The surface this nanobody covered on its target, a bacterial OsmC family protein, was mostly the exposed face of a β-sheet, rich in acidic side chains and bordered by a helix and the C-terminal tail. All structures and binding effects here came from computation and may be mistaken.

The target sequence: MRTESEHLQSGNKIITDAPIDNEGKGEGFSPTDLVATSLANCMLTIMGIVARRHKVNIDGTRADVEKIMGTEPRRITEIQIEFYFPGNYDSKTKTILEKAALNCPVAKSLAESLQQSIGFNFSDQV

The starting nanobody: DVQLQESGGGLVQAGGSLRLSCAASGSTDDIFRMGWWRQAPGKEREFVARINRYGRVRLADSVKGRFTISIDSAENTLALQMNRLKPEDTAVYYCFAFARRKYWGQGTQVTVSS

Structure prediction before any mutation:
């Protein structure tokens, strides 16, 4: 099953497909993939805003996102995110970025029963 | 904080096998992924394998079919079974754990002679 959503102000579109294990073709993001990705993107966005305010450059930060599905009911039970930062930052900056990410609006909007496992890898540790 | 201790490295002939172990201690409840990276002399560090708390595995293409990663839940110990070893597998192997931060062990040397 494929769906299309349009952001009316910009005209941008998002296409979804069900995962193969739920009658989809597996050819793109599933709705639950969008939930997991939205969490990571919200965290990246808030960290970017905070970094700019503190004159810190985090451009090039990447996220590795994995969703964990439960079976009764079928739902996301955990989202695992690893952030990979391109630079080395002082301890205060690391704390500011971590707090910003963990308190982003999507993180606060997800059900408490959905476990958020979020790790931060700064380049001073390989 | 998490402390990681590797063991099981050594010298082995091509075609042989080794089993690496990594014991995690300290604040281990928040660890959601563990795994292995390796670094050969004069080369960049490369990903080898990882496993999450539910047993989902990812292996580098270069080791698929030869290496197996597992967790011994009774001892909170990560293992890497390395079979059909080749000289290009020679490297220092580092255990890692992901929680709020990424933690590394000190590394264990694996040397595969031809």
């Amino acid at each position: 099953m494929r769906t299309e959503s349009e952001h009316l102000q910009s005209g941008n579109k998002i296409i979804t497909d069900a995962p193969i294990d739920n009658e989809g073709k597996g050819e793109g993001f599933s709705p639950t993939d969008l939930v997991a990705t939205s969490l990571a993107n919200c965290m990246l966005t808030i960290m970017g805003i905070v970094a700019r305010r503190h004159k810190v450059n985090i451009d090039g930060t990447r996220a590795d996102v994995e969703k964990i599905m439960g079976t009764e009911p079928r739902r996301i039970t955990e989202i695992q995110i690893e952030f990979y930062f391109p630079g080395n930052y002082d301890s205060k900056t690391k704390t500011i970025l971590e707090k910003a990410a963990l308190n982003c609006p999507v993180a606060k909007s997800l059900a408490e029963s959905l476990q958020q496992s979020i790790g931060f890898n700064f380049s001073d540790q390989v | 904080d998490v402390q990681l201790q590797e063991s099981g490295g050594g010298l082995v002939q091509a075609g042989g096998s080794l089993r690496l172990s990594c014991a995690a201690s300290g604040s281990t409840d928040d660890i959601f992924r563990m795994g292995w990276w390796r670094q050969a002399p004069g080369k960049e560090r490369e990903f080898v394998a990882r496993i999450n708390r539910y047993g989902r595995v990812r292996l580098a293409d270069s080791v698929k079919g030869r290496f197996t990663i597992s967790i011994d839940s009774a001892e909170n110990t990560l293992a890497l079974q390395m079979n059909r070893l080749k000289p290009e597998d020679t490297a220092v192997y580092y255990c890692f754990a992901f929680a709020r931060r990424k933690y590394w062990g000190q590394g264990t040397q694996v040397t595969v002679s031809s």

Numbering runs sequentially along each chain and follows no antibody scheme. Each mutant was built from and compared with the reference, the best design up to that point. Mutated positions are always the binder's.

The first mutant, R53S, replaced a CDR2 arginine that formed a salt bridge with the target's Glu78 and a hydrogen bond with Ser117. Computed binding was essentially unchanged, and the starting design remained the reference. The serine hydrogen-bonded to the target's Gln80 instead, which may have offset the loss.

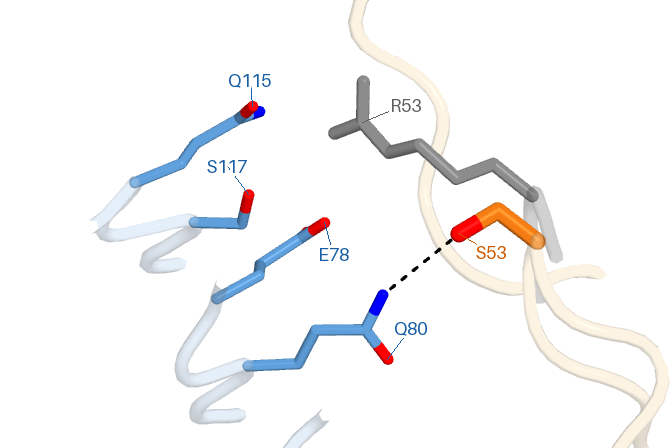
R53S near Glu78, Gln80 and Ser117, with the old side chain gray, the new one orange and target residues blue. Throughout, dashed lines are the polar contacts of just the one model drawn; the text follows the consensus of the predictions, so the two can differ.

R58N and K102F came together, removing CDR2's Arg58, paired with the target's Asp64, and CDR3's Lys102, which lay against its Asn121. Computed binding went down. No reliable pose emerged, though giving up positive charge on an acidic surface was a plausible cause.

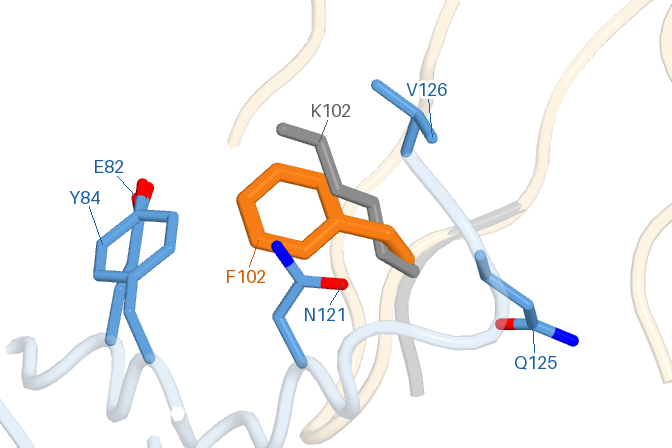
K102F overlaid on the reference pose, near target Glu82, Tyr84 and Asn121.

F32I changed the CDR1 ring that rested across the target's Gln80, Glu82, Ser117, Ile118 and Gly119. This mutant was expected to be a much weaker binder and could not be placed with confidence. A branched side chain probably could not cover the sheet as a flat ring did.

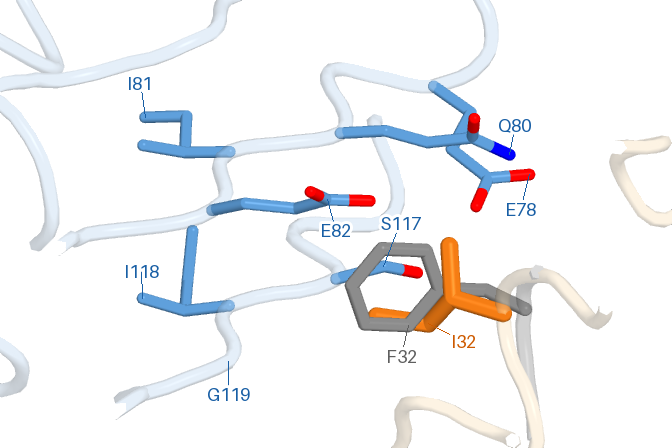
F32I overlaid on the reference pose, near target Gln80, Ser117 and Gly119.

R53H was paired with R100N. Arg53 reached the target's Glu78 and Ser117, while Arg100 in CDR3 lay against its Phe120 and shared a backbone hydrogen bond with it. The pair was predicted to bind far more weakly, with no dependable pose. Since position 53 had tolerated serine, suspicion fell on Asn100, although histidine was never tested alone.

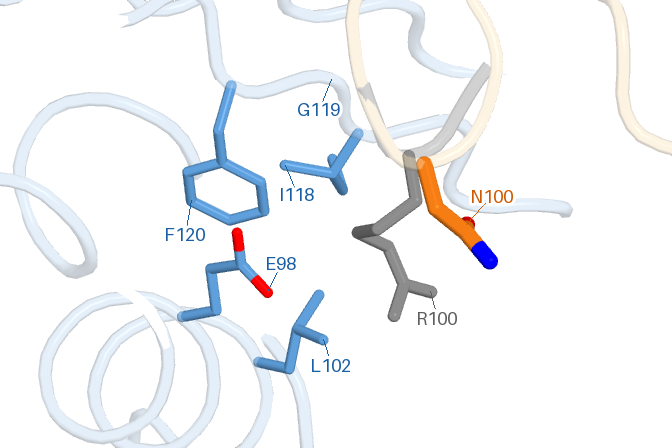
R100N overlaid on the reference pose, near target Glu98 and Phe120.

F98S removed a CDR3 ring that contacted the target's Glu82, Tyr84, Gly119 and Asn121. Computed binding went up, and this became the reference. Ser98 hydrogen-bonded to Glu82, and the binder's Lys102 now formed a salt bridge there too, although Arg53 lost its bond to Ser117. The carboxylate likely preferred polar neighbors to a bulky hydrophobic one.

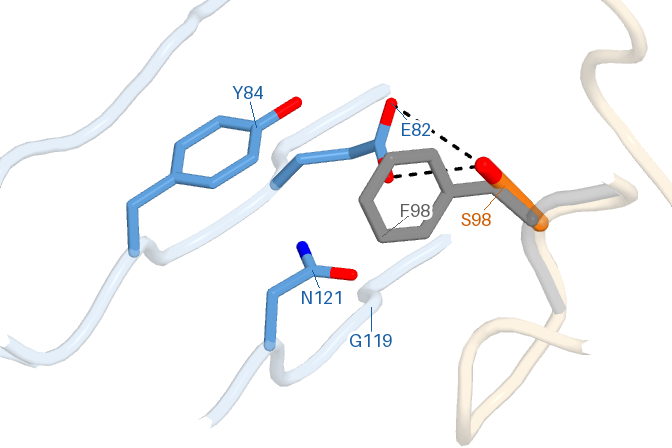
F98S with target Glu82, Tyr84, Gly119 and Asn121.

Next came R101H and K102R. Arg101 had paired with Glu98 on the target's helix, and Lys102 had touched its Glu82 and Asn121. The mutant was predicted to bind more tightly, so both mutations were carried forward. His101 hydrogen-bonded to and lay against Glu98, while Arg102 kept the Glu82 salt bridge and added a hydrogen bond to Tyr84. Elsewhere, the binder's Arg53 regained Ser117 and Arg58 let go of Asp64. Either mutation could have supplied the gain.

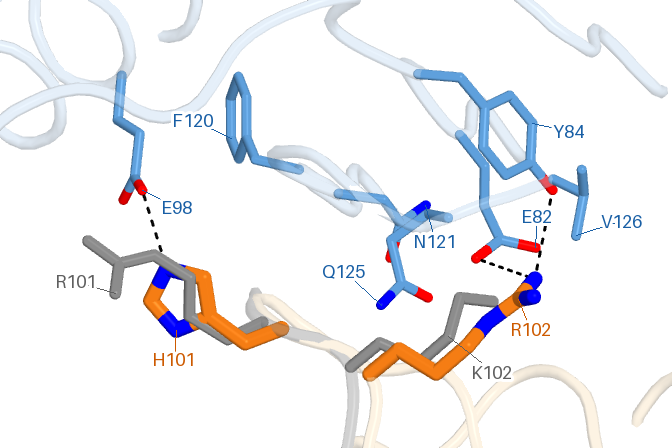
R101H and K102R with target Glu82, Tyr84 and Glu98.

S98L and R100H altered the serine bonded to the target's Glu82 and the arginine on its Phe120, which by then also paired with Glu98. A weaker binder was expected. Leu98 merely pressed against Glu82, and His100 kept the Phe120 contacts but traded the salt bridge for a hydrogen bond and packing. Both changes plausibly served the acidic partners less well.

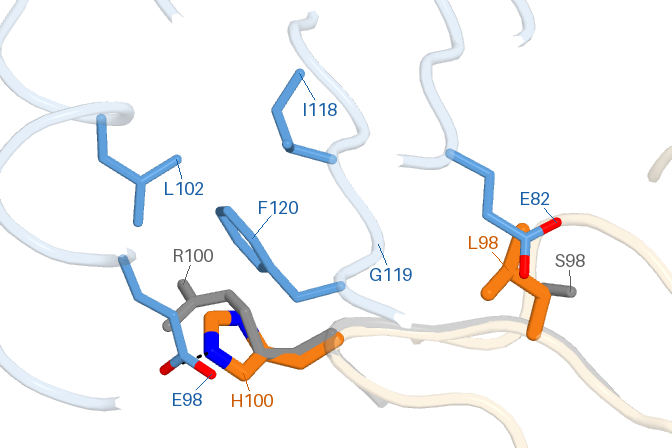
S98L and R100H with target Glu82, Glu98 and Phe120.

F32V put valine in place of the ring spanning the target's Gln80, Glu82, Ser117 and Ile118. Computed binding fell sharply. Valine reached only Gln80 and Ser117, which supported the idea that this patch needed a broad side chain.

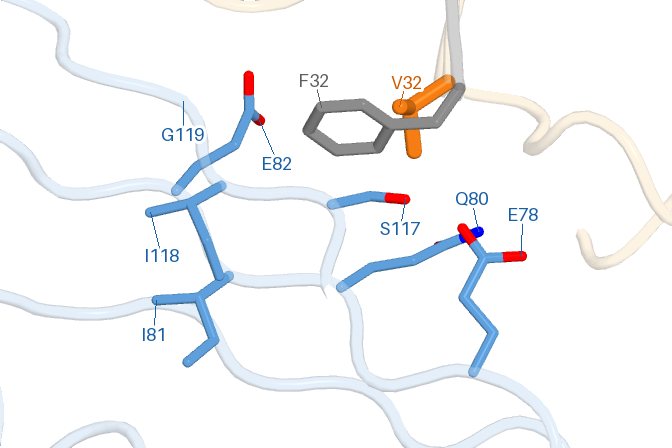
F32V with target Gln80, Glu82, Ser117 and Ile118.

R100D and R102T replaced the arginines that held the target's Glu98 and Phe120, and its Glu82 and Tyr84, respectively. The prediction was for much weaker binding, without a trustworthy pose. Losing both cations and bringing an aspartate toward Glu98 probably made the loop a poor electrostatic match.

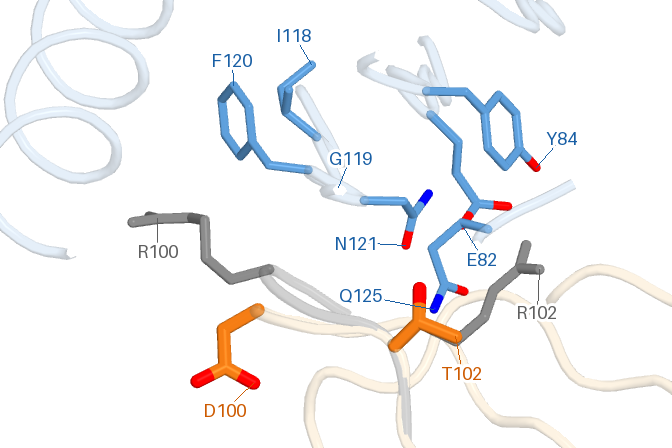
R100D and R102T overlaid on the reference pose, near target Glu82, Tyr84 and Phe120.

Y54W enlarged a CDR2 ring that sat against the target's Ile68 and Glu78 and hydrogen-bonded to the latter. Computed binding held about level, and the reference stayed. Tryptophan preserved the Ile68 contact and the hydrogen bond, so either polar aromatic seemed adequate.

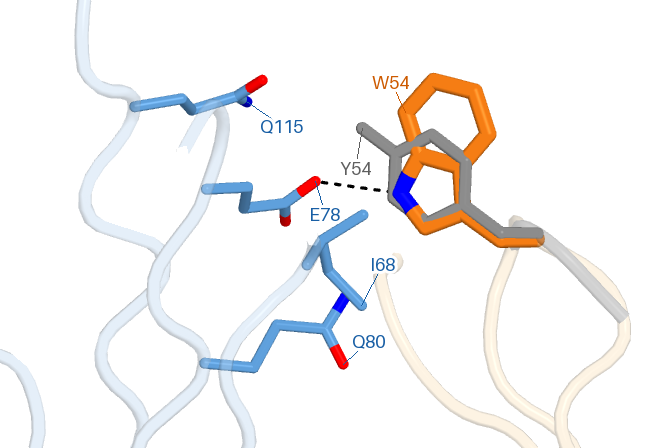
Y54W with target Ile68 and Glu78.

Y54W was then combined with R100G, which removed the side chain touching the target's Glu98 and Phe120. This mutant was predicted to bind far more weakly. Trp54 behaved as before, and Gly100 kept only the backbone bond to Phe120. Because Y54W alone had been neutral, the glycine was the likely cause, through lost side-chain contacts or a looser loop.

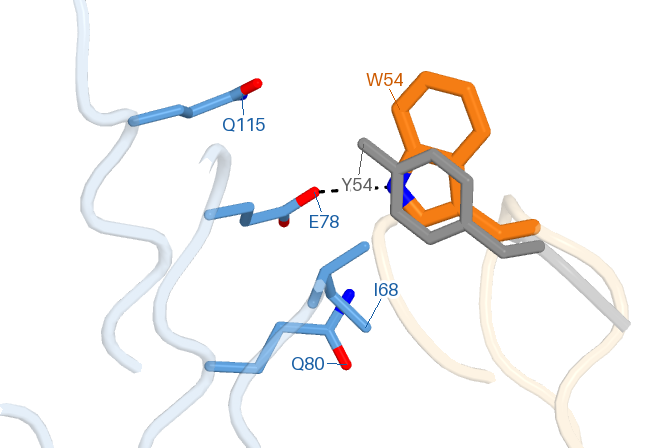
Y54W with target Ile68, Glu78 and Gln80.

R53S returned alongside H101Y, replacing the arginine on the target's Glu78 and Ser117 and the histidine on its Glu98. The result was expected to be a stronger binder and became the reference. Ser53 bonded to Gln80, Tyr101 engaged Glu98 much as histidine had, and the binder's Asn52 gained a hydrogen bond to Glu66. The earlier neutrality of R53S pointed toward the tyrosine, but that test had used a different background.

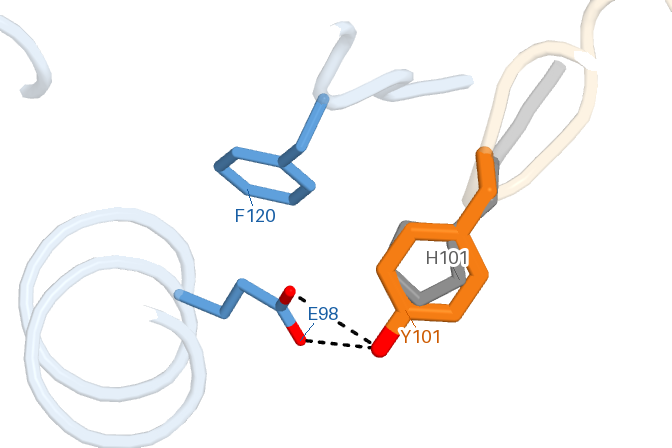
H101Y with target Glu98 and Phe120.

R100L and R102Y exchanged the arginine on the target's Phe120 and the one linking its Glu82, Tyr84 and, by now, the Val126 backbone. Computed binding dropped steeply, and the pose was uncertain. Uncharged replacements presumably could not sustain that polar network.

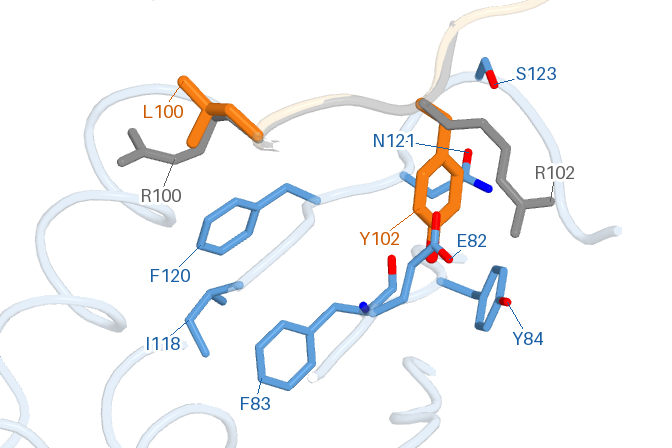
R100L and R102Y overlaid on the reference pose, near target Glu82, Tyr84 and Phe120.

R33N came with R102T. Arg33 in CDR1 formed salt bridges with the target's Asp64, Glu66 and Glu82, the last shared with Arg102. A far weaker binder was expected. Asn33 only grazed Glu82, while Thr102 hydrogen-bonded to it and to the Phe120 backbone. These neutral contacts apparently could not replace the charge pairing.

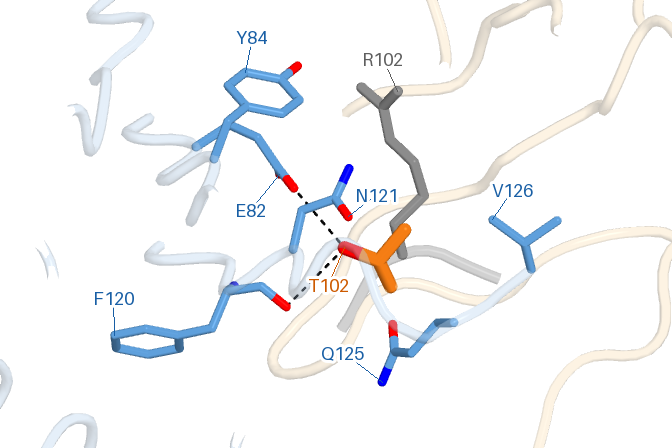
R102T with target Glu82, Phe120 and Asn121.

S53N and R100M changed the serine bonded to the target's Gln80 and the arginine on its Phe120. Computed binding went down. Asn53 kept the bond, and Met100 retained the Phe120 contacts while also touching Glu98. The binder's Arg50 lost a salt bridge to Glu66, but the local contacts offered little explanation.

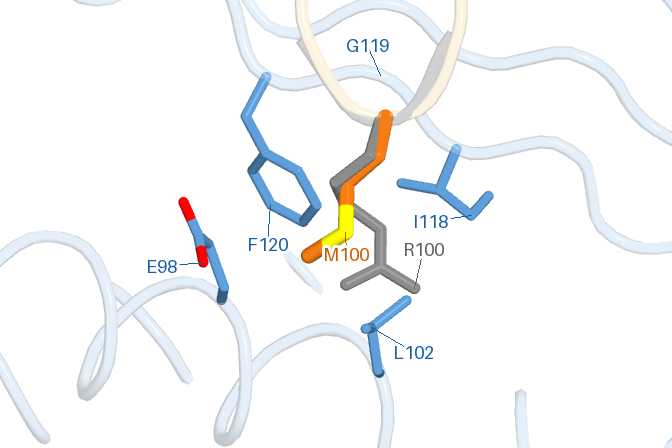
R100M with target Glu98 and Phe120.

R33I and S53T replaced the arginine amid the target's Asp64, Glu66 and Glu82 and the serine on its Gln80. The mutant was predicted to bind much more weakly. Thr53 still bonded to Gln80, but Ile33 only leaned on Glu82, the pose shifted, and the binder's Arg56 lost its bond to the Lys67 backbone. The missing salt bridges seemed the likelier cause.

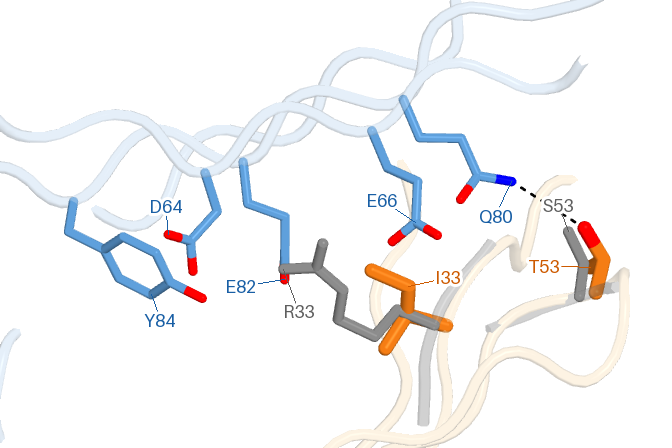
R33I and S53T with target Asp64, Glu66, Gln80 and Glu82.

R33Y and Y54F swapped that same arginine for a ring and removed the hydroxyl from the tyrosine bonded to the target's Glu78. Computed binding fell a long way, leaving no credible pose. Again the acidic cluster had lost a cation, though the missing hydroxyl may also have mattered.

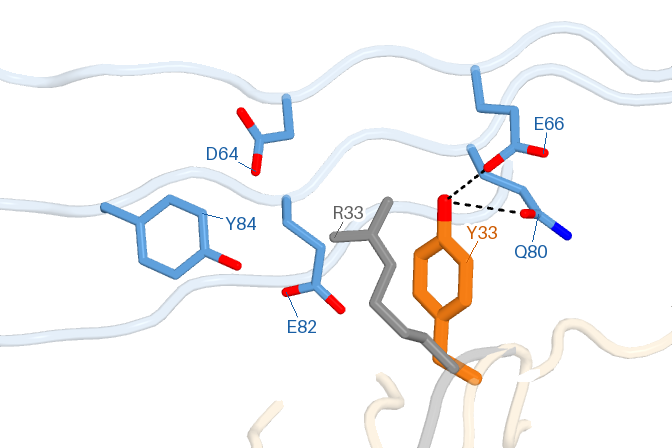
R33Y overlaid on the reference pose, near target Asp64, Glu66 and Glu82.

F32S and R100T shortened the side chains covering the target's Gln80 and Ser117 to Gly119, and its Phe120. A much weaker binder was expected, and its placement was unreliable. Both positions had fared poorly with smaller residues before, so either could have been responsible.

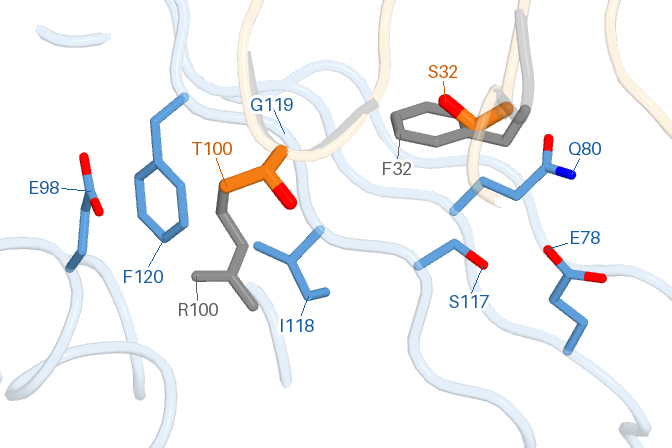
F32S and R100T overlaid on the reference pose, near target Gln80, Ser117 and Phe120.

The best design overall carried R53S, F98S, R101Y and K102R. It was predicted to bind far more tightly than the start, with moderate confidence in the modelled interface.

Its sequence: DVQLQESGGGLVQAGGSLRLSCAASGSTDDIFRMGWWRQAPGKEREFVARINSYGRVRLADSVKGRFTISIDSAENTLALQMNRLKPEDTAVYYCFASARYRYWGQGTQVTVSS

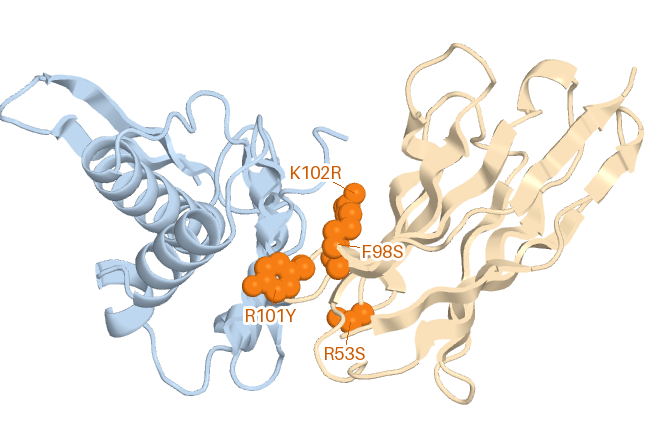
The final complex, with the target pale blue, the binder pale orange and side chains differing from the start as orange spheres.

For this target, the predictions favored cations facing the acidic sheet: binder Arg33, supported by Arg50, at Asp64 and Glu66, and Arg33 and Arg102 at Glu82. They also favored a flat phenylalanine at binder position 32, over the target's Gln80 and Ser117 to Gly119, and arginine at 100, along its Phe120. Every mutant that replaced Arg33 or Arg100 lost computed binding, although each carried a second mutation.

Around that core, the models preferred a small polar residue at binder position 98, beside the target's Glu82, and a hydrogen-bonding ring at 101, against its Glu98. Position 54 accepted tyrosine or tryptophan, and serine sufficed at 53. They argued against shrinking Phe32, crowding Glu82 with a hydrophobic residue at 98, or making positions 33, 100 and 102 neutral or, at 100, acidic.